Designing a minibinder for a Priestia nucleotide disphospho-sugar-binding domain-containing protein

Target sequence: MYSFHRTVTFFFTNIVFNIFHTAAYSLEAFQEIQATVILSVGKHTDISQFKDIPSNFIIRNYVPQLEILEQADVFITHGGMNSTSEGLYFGVPPVVMPVVGDQLIVANRIEELGASLQLNRQELDATTLRNKTEQVLSNASFKEKSLEIGKSLRNSGGYKKAVEAILEFKKNAKIEDLI

Starting binder sequence: SAKKLIEKLLFLTHLVLPLRQKTFRDGESGASLEVLKADMAAVKALQKAVDKVEKKVNKEPDGPDKDEAEREARWLKKALKDNAAKIKKLEAAA

Backbone model:
Amino acid sequence: MYSFHRTVTFFFTNIVFNIFHTAAYSLEAFQEIQATVILSVGKHTDISQFKDIPSNFIIRNYVPQLEILEQADVFITHGGMNSTSEGLYFGVPPVVMPVVGDQLIVANRIEELGASLQLNRQELDATTLRNKTEQVLSNASFKEKSLEIGKSLRNSGGYKKAVEAILEFKKNAKIEDLI
Amino acid sequence: SAKKLIEKLLFLTHLVLPLRQKTFRDGESGASLEVLKADMAAVKALQKAVDKVEKKVNKEPDGPDKDEAEREARWLKKALKDNAAKIKKLEAAA
């Protein structure tokens, strides 16, 4: 009998937030789940400080992020617009852990849309991380909304092209042409 | 169809979110009046785009898809109004 195999992936940013503590919570939260857990911890993190890595974990300084997202069932992020949009582009529901105030803007809206759950810094421990992630994995509505947002992004030529048109001081950006 | 309009409104949300983040960061960094005027121009362009889609939503048959499109358009309008108000406050302080 086949078990469902799921992929949980984390994208850490170059933010001041202590990546080691977040990674430690994920090790505790997911060591015994039926899923591959991929931690991308950034170029300068010393991976040797992670001890007793469970067999379902892959910890790397770098991963081919878009290829991983294509196969992922949930992704966990601090709510940078780029990483959040990349995951949603592939219909992968996020758990968003905002660290700074502008990330909260994204976290709040994506949660209001029904694509994600939010986990703030004050709530973060292994139990809350596991519970939020399992809720996203177990309720198809998060995946369904994420797919809808991803379709919207694909049909509009991608979020990056649209954002460049708005934010690069082009007064004549023709938003109408994108919709 | 109302479903197609929802798709466009979700895309517009993806344009509005980074603009709101930029306005927040520009306020924190003490951005110049030139930068703030560019932020306002982007807000106004998005307001026009939302208004155009909303007019099409108004012509759709009543039903749950139209209701959803109306909710999404309301959020966008409020978010852009609040962003414009924030930029105006920043311009006055600059």

All structures and binding changes here are computational predictions, and none has been confirmed by experiment.

1. Could K22M/F24T weaken the starting binder's interaction with the target? Yes, predicted binding falls sharply. In the binder's first helix, Lys22 rests against target Leu167, and Phe24 covers target Gly101 and Asp102. The variant cannot be placed reliably, and neither mutation can be singled out. The starting binder remains the working design.

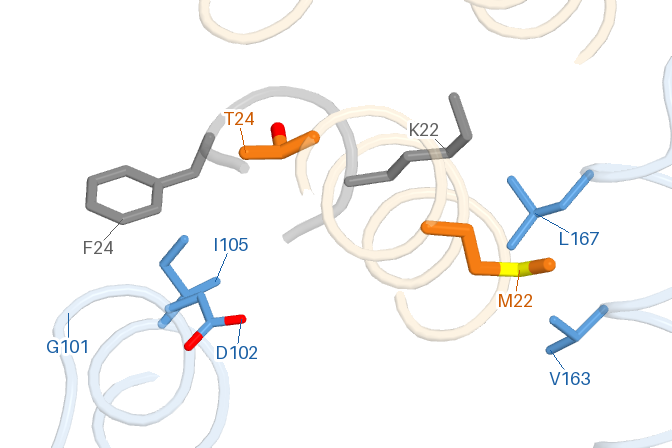
K22M/F24T near target Gly101, Asp102 and Leu167, with old side chains gray, new ones orange and target residues blue. In every panel, a dashed line is a polar contact in that particular model; the discussion ignores those that don't recur across predictions.

2. If the working design acquires L10N/Q21E/R25Y, which way does binding move? Far downward, the prediction says, with no dependable pose. Binder Leu10 originally touches target Glu148, while Gln21 hydrogen-bonds to the backbone of target Asp102 and Arg25 forms a salt bridge with it. Removing a positive charge and adding a negative one beside that aspartate is a plausible cause.

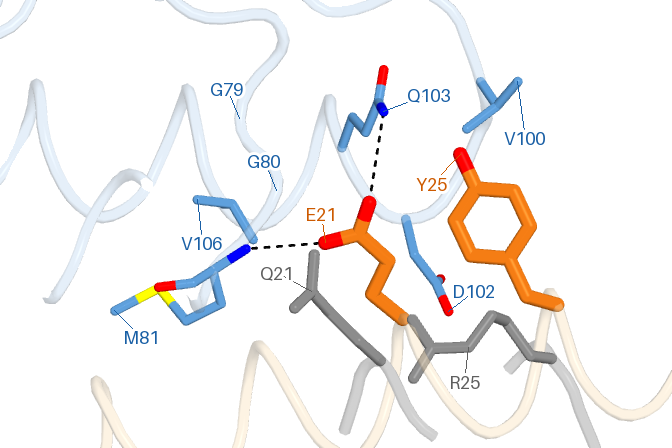
Q21E/R25Y around target Asp102, Gln103 and Val106.

3. Does L19S leave affinity intact? No, predicted affinity drops steeply, and the binding position becomes uncertain. Binder Leu19 only grazes target Leu167, which hardly explains so large a loss. A small polar serine may support the helix or its hydrophobic surroundings less well.

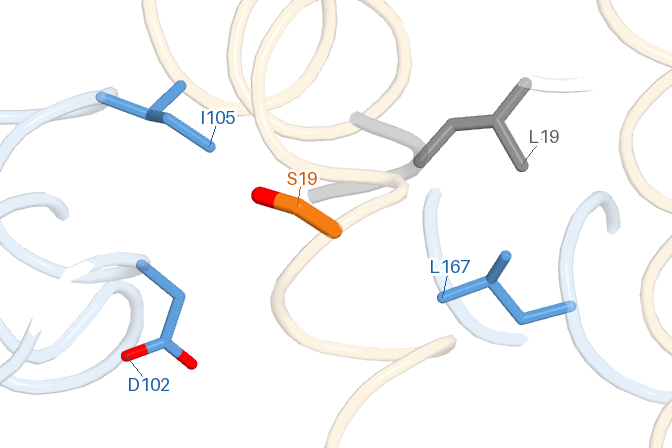
L19S with target Asp102, Ile105 and Leu167.

4. Is P18W/R25H/W75Q an upgrade or a downgrade? A large predicted downgrade, without a credible complex. Binder Pro18 sits against target Met81, where tryptophan may be too bulky. The design also gives up Arg25's salt bridge and, in the third helix, Trp75's contact with target Arg109 and hydrogen bond to target Glu112.

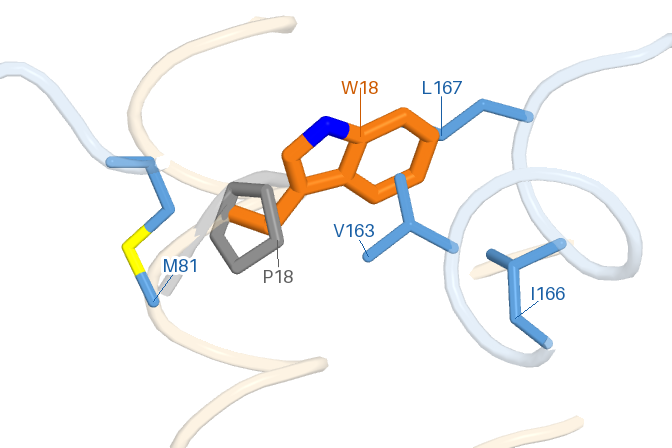
P18W among target Met81, Val163, Ile166 and Leu167.

5. Could T13D/F24Q/W75F weaken the interaction? Yes, it likely weakens it greatly, and no trustworthy pose emerges. Binder Thr13 lightly brushes target Arg109 and Leu113, so aspartate could put a charge beside a hydrophobic residue. Position 24 also turns polar and position 75 loses its hydrogen-bond donor, leaving the cause unresolved.

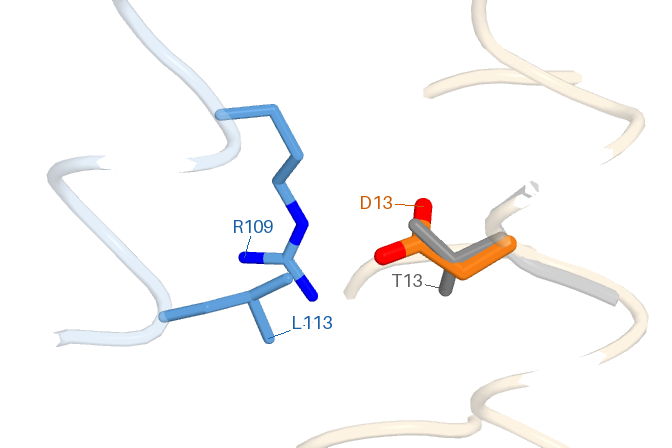
T13D beside target Arg109 and Leu113.

6. Where would H14N/V53F/E72Q move binding? Most likely far downward, with the binder's placement unsettled. Binder His14 lies against target Met81 and Leu153, which probably suit a small polar asparagine poorly. Glutamine at 72 cannot keep the salt bridge to target Arg109, and phenylalanine adds bulk where binder Val53 just reaches target Ile179.

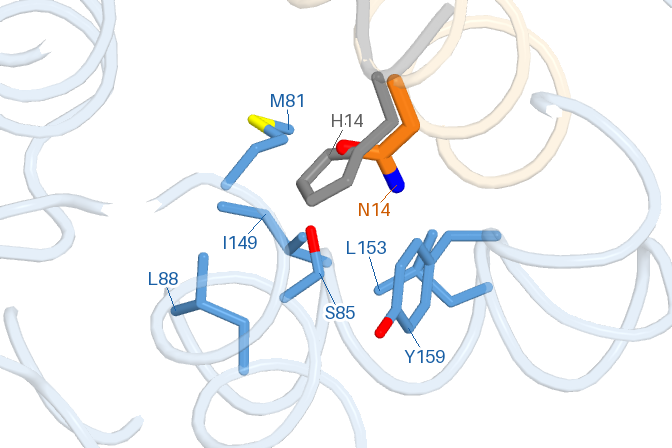
H14N among target Met81, Leu88, Ile149 and Leu153.

7. Does R20M leave affinity unchanged? No, predicted affinity rises greatly. Binder Arg20 scarcely reaches target Ile105, whereas methionine settles against it. A flexible, uncharged side chain seems to suit this hydrophobic spot, even though binder Lys8 loses touch with target Ile179. This becomes the working design.

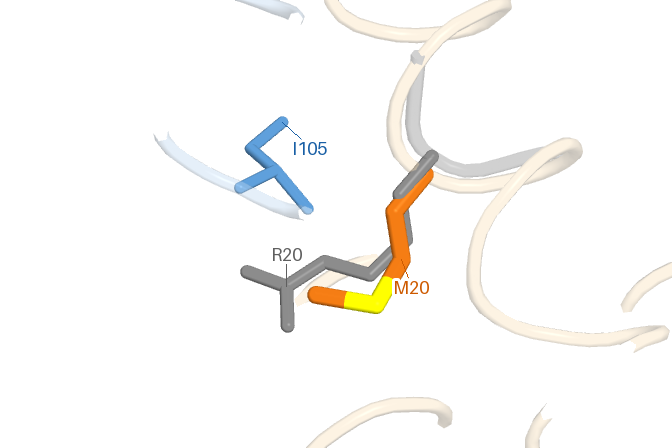
R20M beside target Ile105.

8. Is H14F/A45L/L76A an upgrade or a downgrade? A predicted upgrade. Binder Phe14 keeps histidine's contacts with target Met81 and Leu153 and adds Leu88, Ile110 and Ile149, while neither Leu45 nor Ala76 holds a steady target contact. Filling a hydrophobic pocket is the likeliest explanation, though Phe14 is not tested alone. All three mutations join the working design.

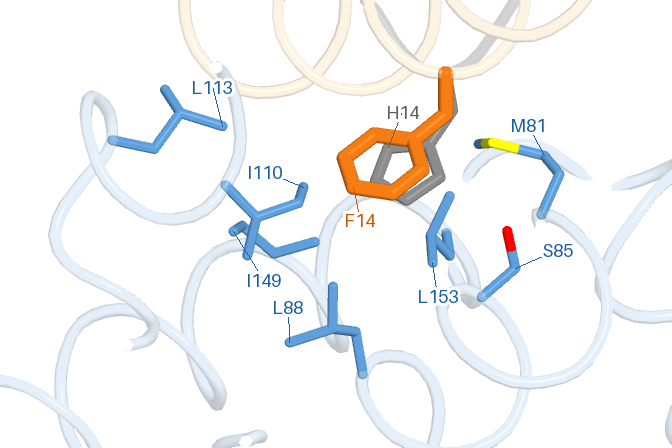
H14F among target Met81, Leu88, Ile110, Ile149 and Leu153.

9. Could F14W/M20Y/F24Y weaken the interaction? Yes, heavily, according to the prediction. Binder Trp14 keeps the pocket contacts, reaches target Tyr159 and hydrogen-bonds to target Ser85, while both new tyrosines retain their predecessors' partners. The contacts do not explain the loss; the larger, more polar side chains may fit with some strain.

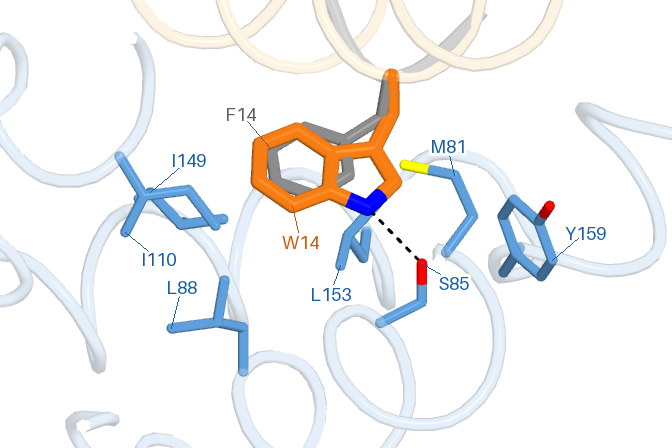
F14W among target Met81, Ser85, Leu88, Leu153 and Tyr159.

10. If the working design takes on L17D/Q21K/W75Q, which way does binding go? Steeply downward, in all likelihood, and no convincing pose remains. Binder Leu17 lies against target Met81 and Arg109, where aspartate may be costly to bury. Gln21's fit against target Asp102 and Val106 and Trp75's contact with target Arg109 are also at stake.

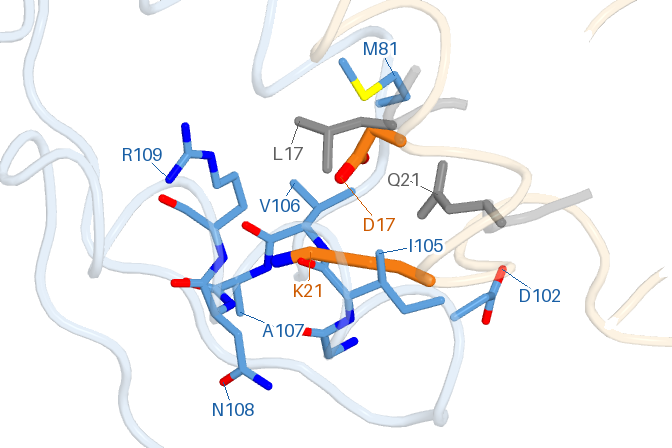
L17D/Q21K near target Met81, Asp102, Val106 and Arg109.

11. Does E68H/E72I preserve affinity? No, computed affinity falls a long way. In the binder's third helix, His68 trades a salt bridge with target Lys145 for a hydrogen bond to target Glu148. Ile72 loses the salt bridge to target Arg109 and finds no steady partner. The lost charge pairing may be responsible, but its two parts cannot be separated here.

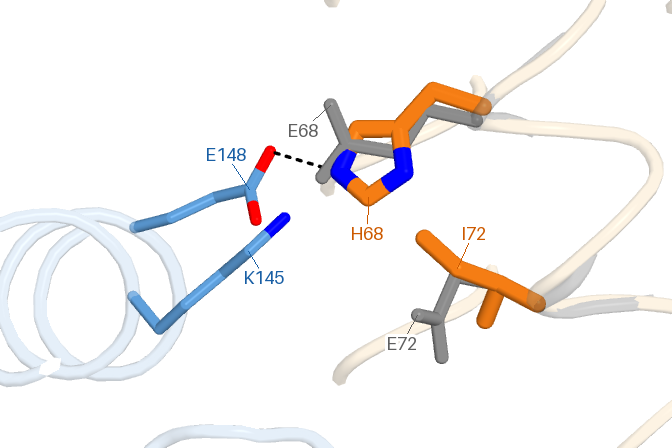
E68H/E72I with target Lys145 and Glu148.

12. Is F24V an upgrade or a downgrade? Neither; it is predicted to be a sideways move. Binder Val24 still touches target Asp102 but no longer Gly101, suggesting that an aromatic ring is dispensable here. The working design keeps Phe24.

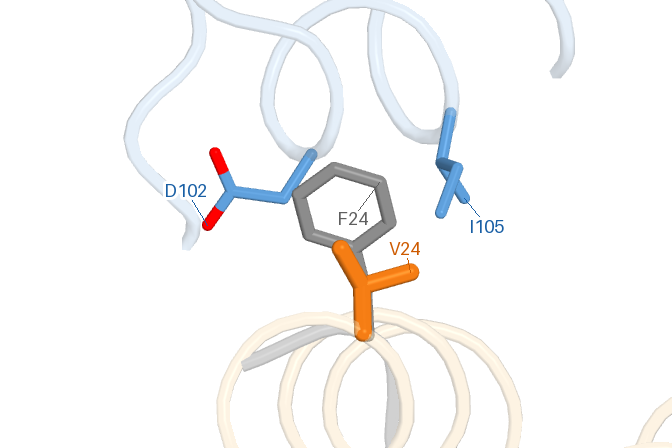
F24V near target Asp102 and Ile105.

13. Could F24L/E68V weaken the interaction? Unlikely; it should strengthen it. Binder Leu24 covers both target Gly101 and Asp102. Val68 has no steady target contact, giving up the Lys145 salt bridge but also the likely repulsion from target Glu148. Elsewhere, binder Phe11, Leu19 and Ala41 gain contact with target Ala162, Ile166 and Phe169, respectively. Either mutation could be responsible, and both enter the working design.

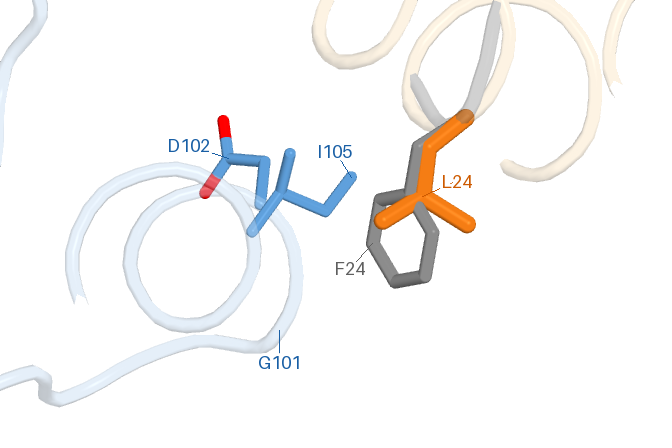
F24L near target Gly101, Asp102 and Ile105.

14. Where would L46P/A49K/W75F send binding? Most likely far downward, with no reliable placement. In the binder's second helix, Leu46 now meets target Ile166 and Ala49 meets target Ile179. Proline may break that helix, lysine brings charge to a hydrophobic contact, and phenylalanine offers target Arg109 a smaller ring.

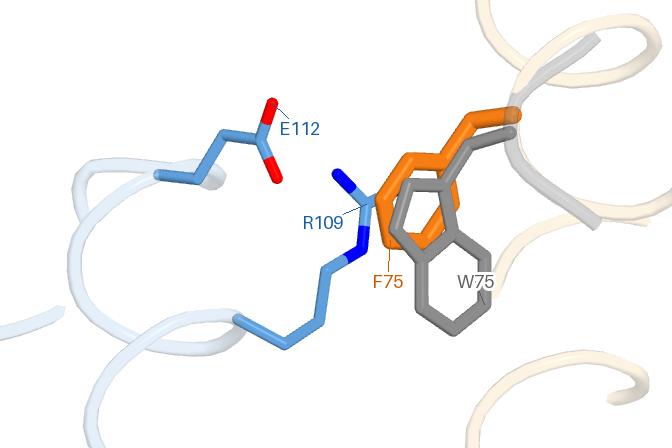
W75F beside target Arg109 and Glu112.

15. Does A41M leave affinity intact? No, predicted affinity drops. Binder Met41 touches target Phe169 just as alanine does, but binder Leu19 loses target Ile166. The longer side chain may nudge the neighbouring surfaces apart.

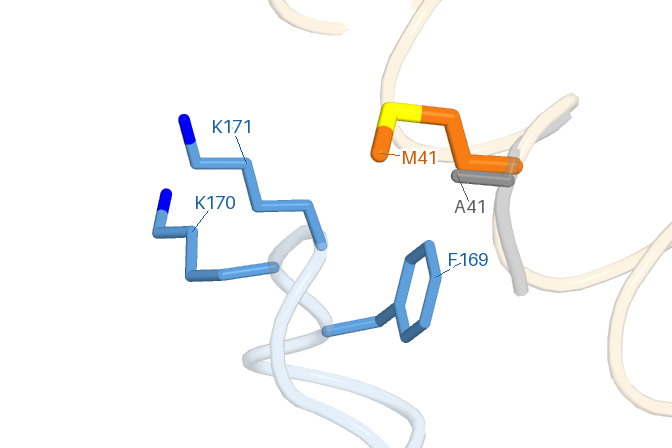
A41M near target Phe169, Lys170 and Lys171.

16. Is I6V/F11K/F14M an upgrade or a downgrade? A predicted downgrade. Binder position 6 stays marginal, skimming target Glu148. Lys11 gains hydrogen bonds to the backbone of target Asp177 and Leu178, but loses Tyr159, Ala162 and the backbone bond to Ser152. Met14 stays in the pocket, gaining target Ser85 and losing Ile110. The new polar contacts apparently do not replace the aromatic packing.

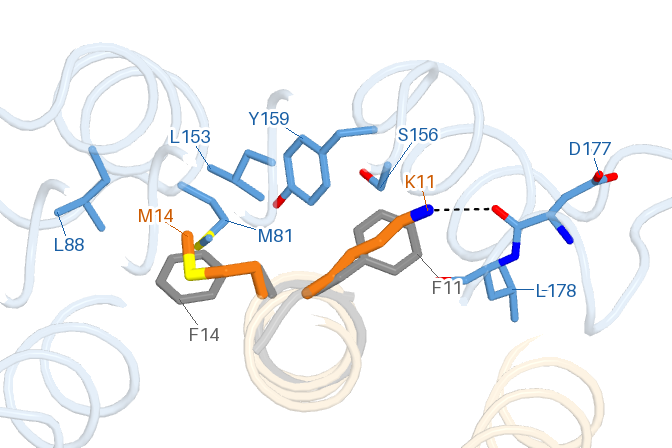
F11K/F14M among target Met81, Leu88, Tyr159, Asp177 and Leu178.

17. Could A41E weaken the interaction? Yes, a large loss is predicted. Binder Glu41 loses alanine's contact with target Phe169, and binder Leu10 and Pro18 part from target Ile149 and Leu167, respectively. Together with A41M, this suggests that extra size is unwelcome here and negative charge more so.

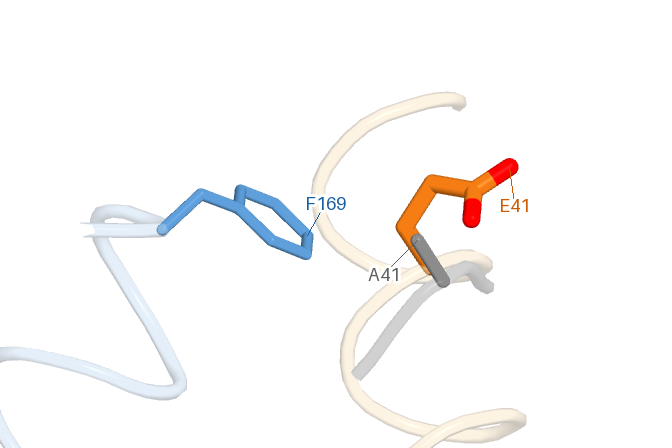
A41E beside target Phe169.

The best design overall is design 13, which carries H14F/R20M/F24L/A45L/E68V/L76A. It is predicted to bind far better than the starting binder, with a confidently modelled interface.

Final binder sequence: SAKKLIEKLLFLTFLVLPLMQKTLRDGESGASLEVLKADMAAVKLLQKAVDKVEKKVNKEPDGPDKDVAEREARWAKKALKDNAAKIKKLEAAA

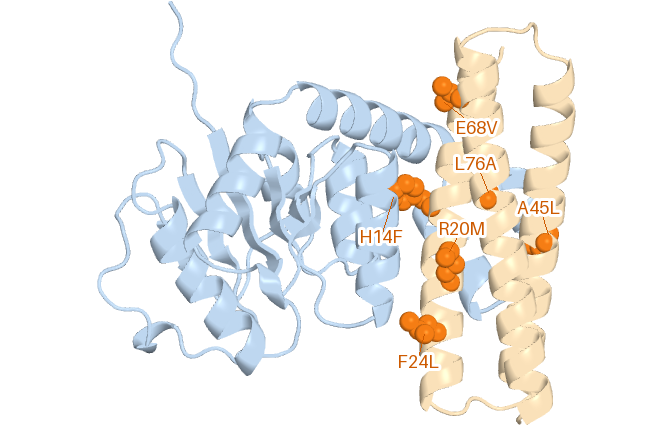
The final complex, with the target pale blue, the binder pale orange and side chains that differ from the start as orange spheres.

The predictions favor a largely hydrophobic face on the binder's first helix. Phe14 fills the pocket around target Met81, Leu88, Ile110, Ile149 and Leu153, and Phe11 lies against target Tyr159, Ala162 and Leu178, with Leu10, Leu15, Leu17, Pro18 and Leu19 extending the surface. Methionine at 20 against target Ile105 is the clearest single gain. Position 24 accepts phenylalanine, valine or leucine. The second helix meets target Ile166, Phe169, Ile175 and Ile179 with alanines and leucines, and position 41 does best staying small.

The favored designs also keep binder Glu7 against target Ser152 and Asn155, Gln21 and Arg25 against target Asp102, and Glu72 and Trp75 against target Arg109, although none of these is tested alone. Glu68's salt bridge appears expendable. The predictions argue against serine at 19 and methionine or glutamate at 41. Less certainly, because the mutations come in groups, they discourage charges on the hydrophobic face, proline at 46, and larger rings at 14, 18 and 20, even where those add contacts.